# Reading a nanobody interface on a bacterial DUF6150 protein

The target is a bacterial protein of the DUF6150 family, possibly a single domain of it. The binder is a 113-residue nanobody (VHH).

Target sequence: MAKIFVVDRDYKATVKIFAVDREYKADLLYFEVDRDYKAKGDTNWFYVDREYQASVKIFWVDREYKADIKVFKVDRDFKAKWNKSHAWINRLG

Starting nanobody: QVQLVESGGGLVQPGRSLRLSCAASGYPLMIMDVAWYRQAPGKQRELVASIDNFGRTNYADSVKGRFTISRDNGKNTVYLQMNSLKPEDTAVYYCNVNRTSYWGQGTQVTVSS

This is the structural model for those sequences.
């Protein structure tokens, strides 16, 4: 289950994330869910308020080259997927 | 990291309007989830309004119909239009992107006779 805690410094993060402006540029298309039981796999993200609740700690970077994963938020759960093979598959949830 | 500057707060009389601004550098706000929060003295920070990267908006019940969140992509700025202000709207207002755990200084809004 991808339970996401956003940190305020890159050294605190497990994974660094860059948001892209087009679906085809992303490694991962993710869908945000409003309940923890809906956070299936890597692709459905539930944000948590406390670090101890998280499966992964993320940091939003301001440049693509600094990121471990390029992401795009989708508006439907059925659109959420990995666009390509990636080192982080099965490591967010 | 994304840096945000809140502005537009002030002292106003009840029933008046203010427009808050949240400006970012380094990142296009059009691809981000942006939210306004507020915190009154002695109270927890509460969500006021949000706009996602698809332009979908959400509002707290206490402000629905009076406040409007909007985004100007040309200026890379998110606004909170606050109409029909009430004394209970008095708080420090903060903007936040992608649910980050850091917070800026905020902008003070005071609604008083």
């Amino acid at each position: 289950m991808a339970k996401i805690f956003v940190v305020d410094r890159d050294y605190k993060a497990t994974v660094k994330i860059f948001a892209v402006d087009r679906e085809y540029k992303a490694d991962l298309l993710y869908f945000e869910v409003d309940r923890d039981y809906k956070a299936k796999g890597d692709t459905n993200w539930f944000y948590v308020d406390r670090e101890y609740q998280a499966s992964v700690k993320i940091f939003w970077v301001d440049r693509e080259y600094k990121a471990d994963i390029k992401v795009f938020k989708v508006d439907r759960d059925f659109k959420a997927k990995w666009n390509k093979s990636h080192a982080w598959i099965n490591r967010l949830g | 990291q994304v840096q945000l500057v809140e502005s537009g707060g002030g002292l106003v009389q009840p029933g008046r309007s203010l427009r808050l601004s949240c400006a970012a550098s380094g990142y296009p706000l059009m691809i981000m989830d942006v939210a306004w929060y507020r915190q009154a003295p002695g109270k927890q920070r509460e969500l006021v309004a949000s706009i996602d990267n698809f332009g979908r908006t959400n509002y707290a019940d206490s402000v629905k119909g009076r406040f409007t969140i909007s985004r100007d992509n040309g200026k890379n700025t998110v606004y909170l239009q606050m109409n029909s202000l009430k004394p209970e709207d008095t708080a420090v207002y903060y903007c936040n992107v992608n649910r980050t755990s850091y917070w800026g200084q905020g902008t003070q809004v005071t609604v008083s006779s």

The target's site spans strands and loops. It offers aromatic side chains (F5, Y47, F59, W60, F72), charged ones (D8, R9, D21, E32, D62, K73, D75) and small nonpolar ones such as V6, A19 and V20.

Numbering is sequential along each chain rather than following an antibody scheme. All substitutions are in the nanobody, and each mutant is compared with the template, the best design so far. Structures and binding effects alike are computed and would need experimental confirmation.

## 1. Y27F and R56S

In what direction, if any, do Y27F and R56S move predicted binding?

Result: Downward, so the template stays. Y27 in CDR1 rests against target F18, V61 and D62 and hydrogen-bonds to the backbone of A19 and V61. R56 in CDR2 sits near the target's like-charged K73 and R76. The mutant cannot be placed reliably, but losing the tyrosine hydroxyl may cost more than removing that repulsion gains.

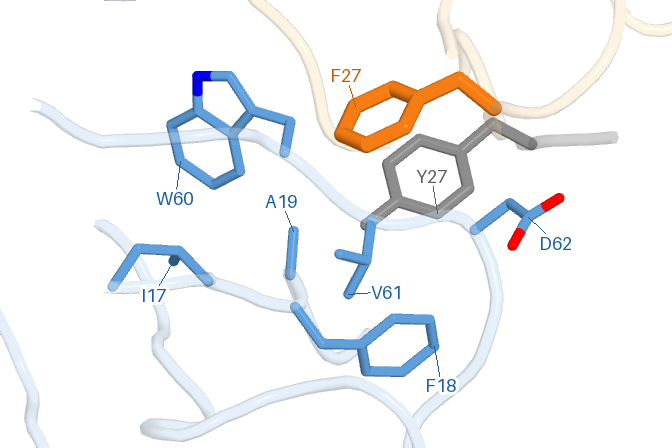
Y27F near target F18, A19, V61 and D62, with the old side chain gray, the new one orange and target residues blue. Here and below, any dashes link polar atoms that lie close in one sampled model; the text counts only contacts that most of the models share.

## 2. R99L and S101W

Does the R99L/S101W mutant outperform the template in predicted binding?

Result: No, it underperforms badly and has no dependable pose. In CDR3, R99 forms a salt bridge with target E32 and lies against Y47, while S101 hydrogen-bonds to the target's V6 backbone. Leucine has no charge and tryptophan is far bulkier than serine, so either could be responsible.

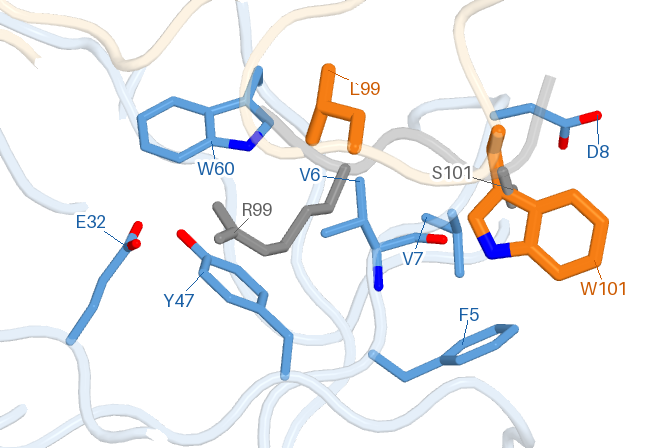
R99L and S101W near target V6, E32 and Y47.

## 3. I31W and N98W

Before ordering I31W with N98W, should we expect the pair to hurt binding?

Result: Yes, predicted binding suffers greatly. I31 in CDR1 nestles against target A19 and D21. N98 in CDR3 touches target W60 and hydrogen-bonds to it through its own backbone. The mutant's placement is uncertain, though one or both large rings plausibly crowd these contacts.

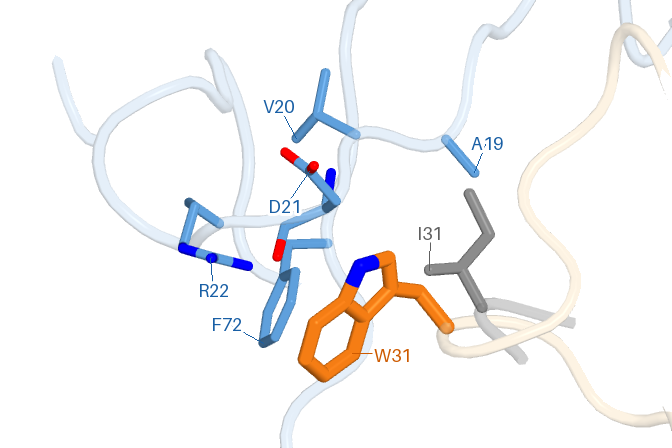
I31W near target A19, V20 and D21.

## 4. I31V and T100V

Do I31V and T100V strengthen or weaken the modelled complex?

Result: They weaken it, and no trustworthy pose emerges. Valine shortens the side chain that meets target A19 and D21. In CDR3, it also removes the hydroxyl of T100, which only grazes target V6 and V7. These contacts do not reveal which substitution matters.

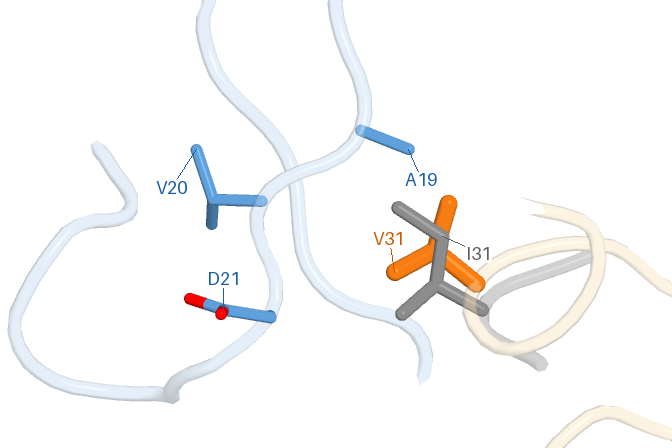
I31V near target A19, V20 and D21, overlaid on the template's pose.

## 5. D52T and F54Y

Is it correct that the D52T/F54Y mutant outperforms the template in predicted binding?

Result: Incorrect; performance is on par, and the template stays. In CDR2, D52 brushes target K73, whereas T52 makes no lasting contact. F54 lies across target K73, V74 and D75, and Y54 keeps V74 and D75. Elsewhere, binder T100 settles against target V6, and binder R56 no longer sits close to target K73. Small gains and losses may cancel.

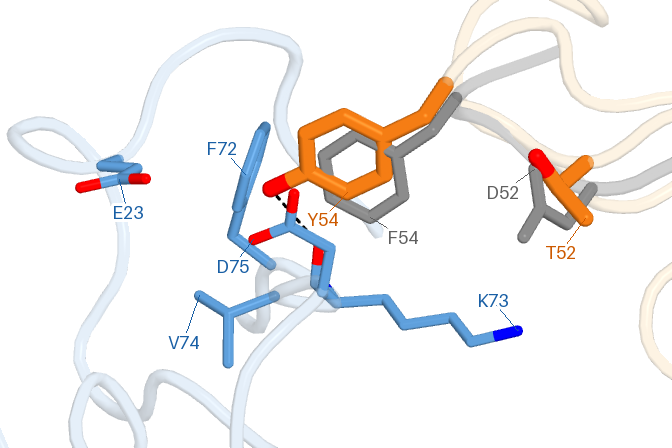
F54Y and D52T near target K73, V74 and D75.

## 6. I31N and R56H

Claim: the I31N/R56H mutant is a better predicted binder than the template. Agree or disagree?

Result: Disagree; it is about equal and is not kept. N31 trades isoleucine's contact with target A19 for one with V20, hydrogen-bonds to the V20 backbone and still touches D21. H56 sheds arginine's repulsion but finds no steady partner. Binder M32 gains target A19, while binder Y27 loses target F18. Position 31 appears to tolerate a neutral polar group.

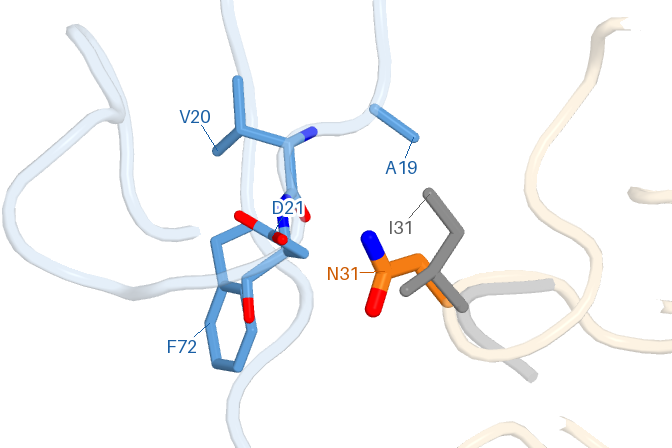
I31N near target A19, V20 and D21.

## 7. D52I and N98M

Which way, if any, do D52I and N98M shift predicted binding?

Result: Downward, with the mutant's position left uncertain. Isoleucine removes a negative charge at the fringe of target K73, and methionine puts a longer side chain beside target W60. Since D52 was replaced without net loss in mutant 5, crowding at 98 is the likelier, though unproven, cause.

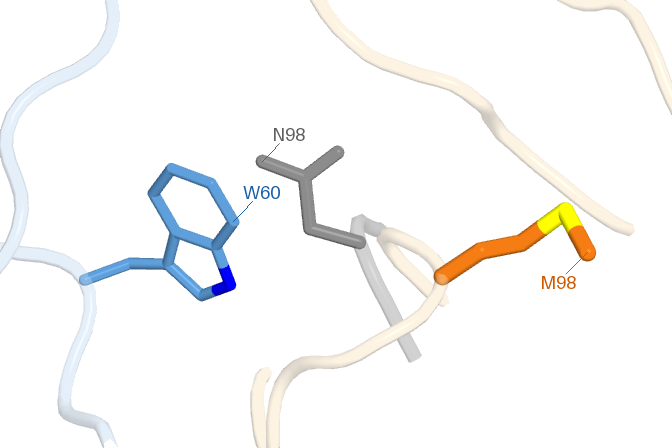
N98M near target W60, overlaid on the template's pose.

## 8. F54L and R99L

Is the F54L/R99L mutant predicted to outperform the template?

Result: No, it falls far short and cannot be positioned with confidence. L54 lacks the flat ring that covers target K73, V74 and D75, and L99 cannot pair with target E32. R99L also appears in mutant 2, which casts suspicion on it without clearing F54L.

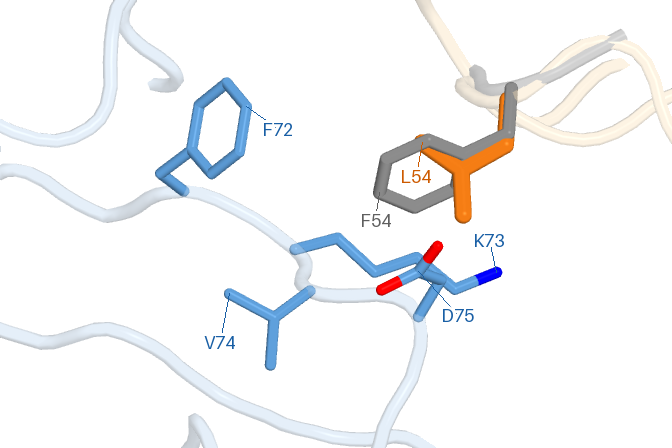
F54L near target K73, V74 and D75, overlaid on the template's pose.

## 9. F54R and R99F

If we order F54R with R99F, is binding expected to suffer?

Result: Yes, severely, and the model offers no convincing pose. R54 would bring positive charge near target K73 and R76. F99 could in principle lie against target Y47 but cannot form the salt bridge to E32. Both may contribute.

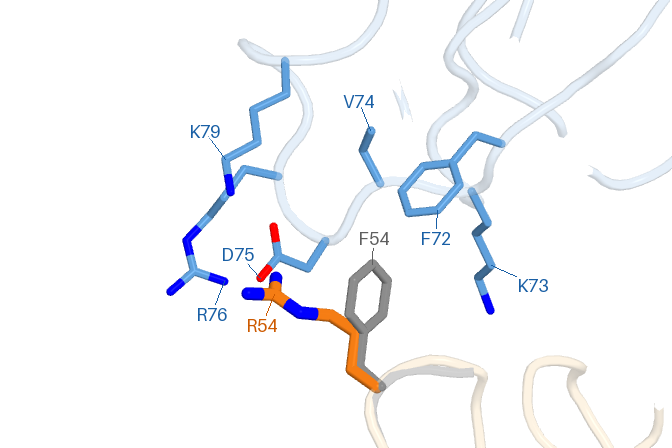
F54R near target K73, D75, R76 and K79, overlaid on the template's pose.

## 10. M32L and T100N

Do M32L and T100N make the modelled complex stronger or weaker?

Result: Stronger, and this mutant becomes the template. M32 in CDR1 has no consistent target contact, whereas L32 just reaches target A19. N100 sits firmly against target V6, which T100 only skims. A snugger fit in both loops may explain the gain, but neither substitution is tested alone.

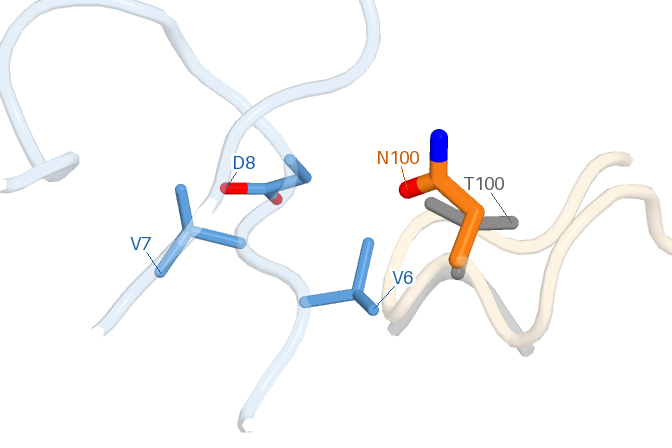
T100N near target V6, V7 and D8.

## 11. Y27T and Y102E

Is it correct to expect the Y27T/Y102E mutant to bind better than the template?

Result: Incorrect; it is predicted to underperform. In this template, Y27 contacts target F18 and D62 and hydrogen-bonds to the A19 backbone. The shorter T27 hardly reaches D62. In CDR3, Y102 grazes target D8, and E102 only grazes D8 and R9. Binder N100 also loses its hold on target V6. The lost reach at 27 seems the clearest cost.

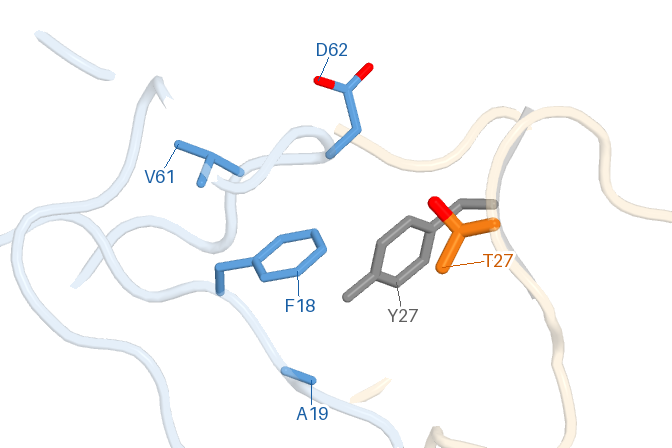
Y27T near target F18, A19 and D62.

## 12. N98L and N100S

Claim: N98L with N100S improves predicted binding. Agree or disagree?

Result: Disagree; predicted binding is far worse, with no reliable pose. N98 bonds through its backbone to target W60, and N100 leans on target V6. Leucine's hydrophobic bulk may disturb the first contact, while the smaller serine may loosen the second.

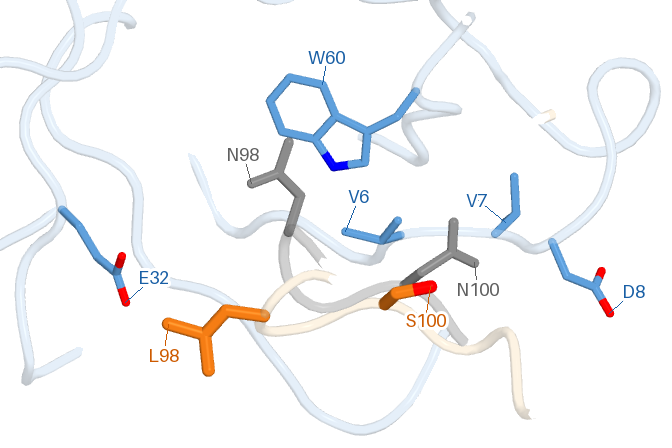
N98L and N100S near target V6 and W60, overlaid on the template's pose.

## 13. Y27H and N100G

In what direction, if any, do Y27H and N100G take predicted binding?

Result: Downward. H27 keeps tyrosine's contact with target D62 but loses F18 and the hydrogen bond to A19. G100 retains only a faint touch on target V6, and binder I31 loses target A19. As with mutants 1 and 11, the result suggests that position 27 benefits from both tyrosine's length and its hydroxyl.

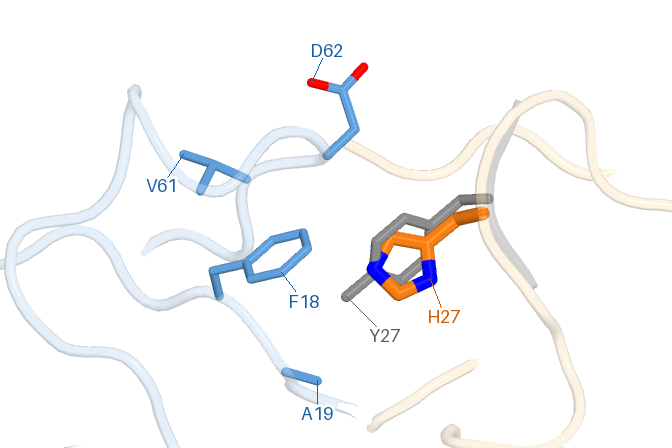
Y27H near target F18, A19 and D62.

## 14. I31D and R99A

Does the I31D/R99A mutant beat the template in predicted binding?

Result: No, it trails by a wide margin, and its pose is unresolved. I31 here contacts target A19, V20 and D21, so aspartate would put like charge beside D21. A99 lacks the charge to pair with target E32 and probably the reach for Y47.

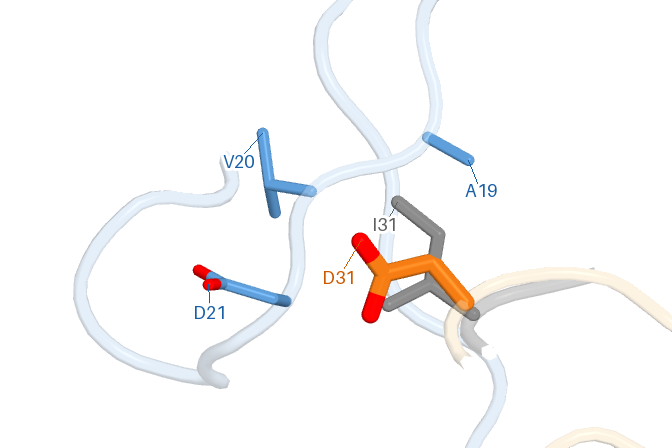
I31D near target A19, V20 and D21, overlaid on the template's pose.

## 15. R99L and Y102I

Before R99L and Y102I go on an order sheet, are they expected to hurt binding?

Result: Yes, predicted binding drops steeply, leaving no credible pose. Y102 has only a light contact with target D8, whereas R99 engages E32 and Y47. Every mutant lacking R99 fares far worse whatever its second substitution, which strongly suggests that the arginine is an anchor.

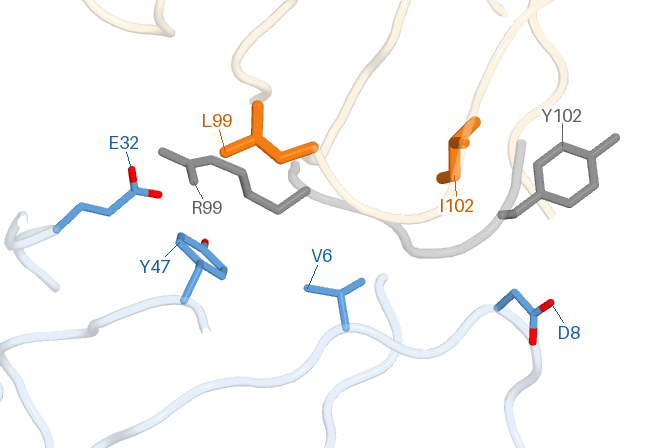
R99L and Y102I near target D8, E32 and Y47.

## 16. N98G and N100S

Are N98G and N100S predicted to strengthen or weaken the complex?

Result: They strengthen it, and both enter the template. G98 gives up asparagine's packing against target W60 but keeps the backbone hydrogen bond. S100 touches target V6 and V7 only lightly. Binder L32 now meets target W60, and binder S101 meets target F5.

Mutant 12 differs only in having leucine at 98, so glycine is clearly preferred to leucine there. Removing the side chain may make room for L32, which would also fit the poor showing of tryptophan and methionine at 98.

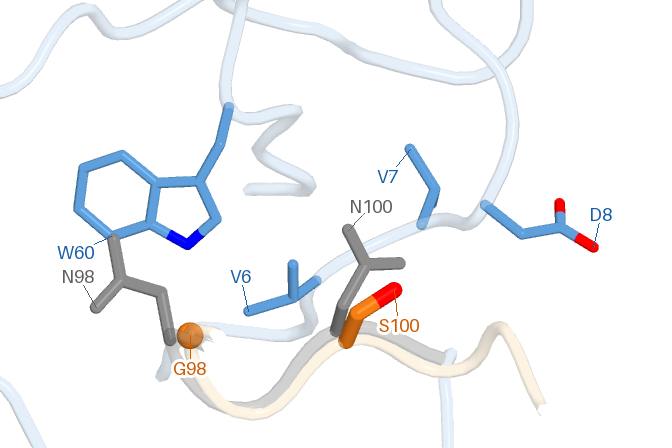
N98G and N100S near target V6, V7 and W60.

## 17. G26S and I31T

Is it correct to say that the G26S/I31T mutant outperforms the template in predicted binding?

Result: Correct, and both substitutions are kept. In CDR1, S26 skims target D62 just as glycine does. T31 preserves isoleucine's contacts with target A19 and D21, adds V20 and hydrogen-bonds to the A19 backbone. Binder D33 also gains packing on target K73, and binder F54 on target F72. Threonine's combination of a methyl and a hydroxyl plausibly helps, though its share is not isolated.

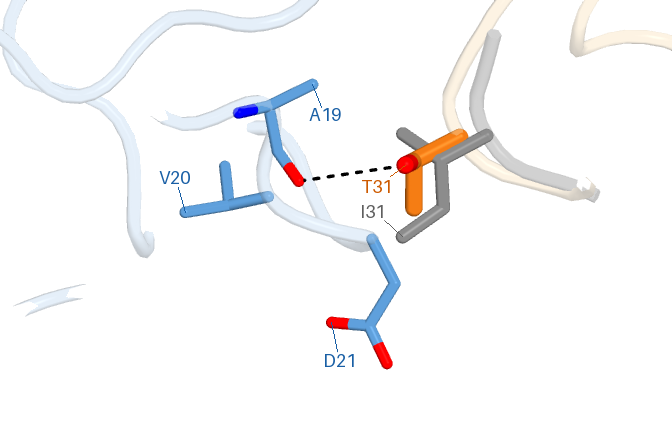
I31T near target A19, V20 and D21.

## The resulting design

Mutant 17 is the best overall, with a confidently modelled interface and far better predicted binding than the start. It carries G26S, I31T, M32L, N98G and T100S.

Final nanobody: QVQLVESGGGLVQPGRSLRLSCAASSYPLMTLDVAWYRQAPGKQRELVASIDNFGRTNYADSVKGRFTISRDNGKNTVYLQMNSLKPEDTAVYYCNVGRSSYWGQGTQVTVSS

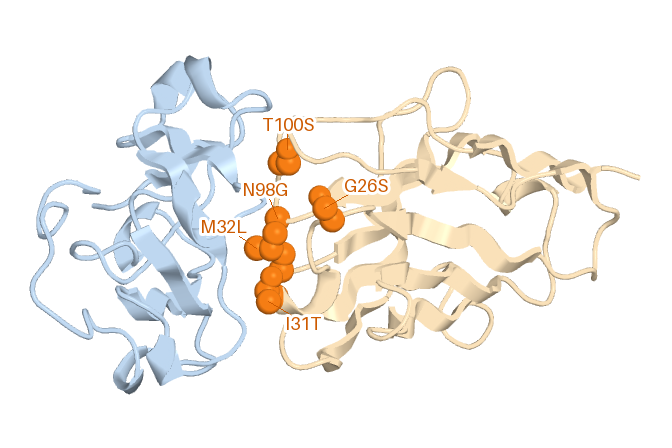
The whole final complex, with the target pale blue, the binder pale orange and side chains that differ from the start as orange spheres.

## What this target wants

In CDR3, the predictions favor arginine at 99, paired with target E32 and resting on Y47. They favor glycine at 98, whose backbone bonds to target W60. Serine at 101 touches target F5 and hydrogen-bonds to the V6 and D8 backbone.

In CDR1, they favor a small, neutral polar residue at 31, with threonine fitting target A19, V20 and D21. Leucine at 32 packs against target A19 and W60. Tyrosine remains preferred at 27, although it ends up against target W60, so its earlier hydrogen bonds may not be the whole explanation.

Around target K73, the best model retains a salt bridge from binder D33, a hydrogen bond from binder N53 to the target backbone, and an aromatic ring at 54 spanning target F72 to D75.

Since substitutions come in pairs, these preferences are mostly inferred. The predictions argue against replacing R99 or Y27 and against large hydrophobic side chains at 98, and more tentatively against bulk or negative charge at 31.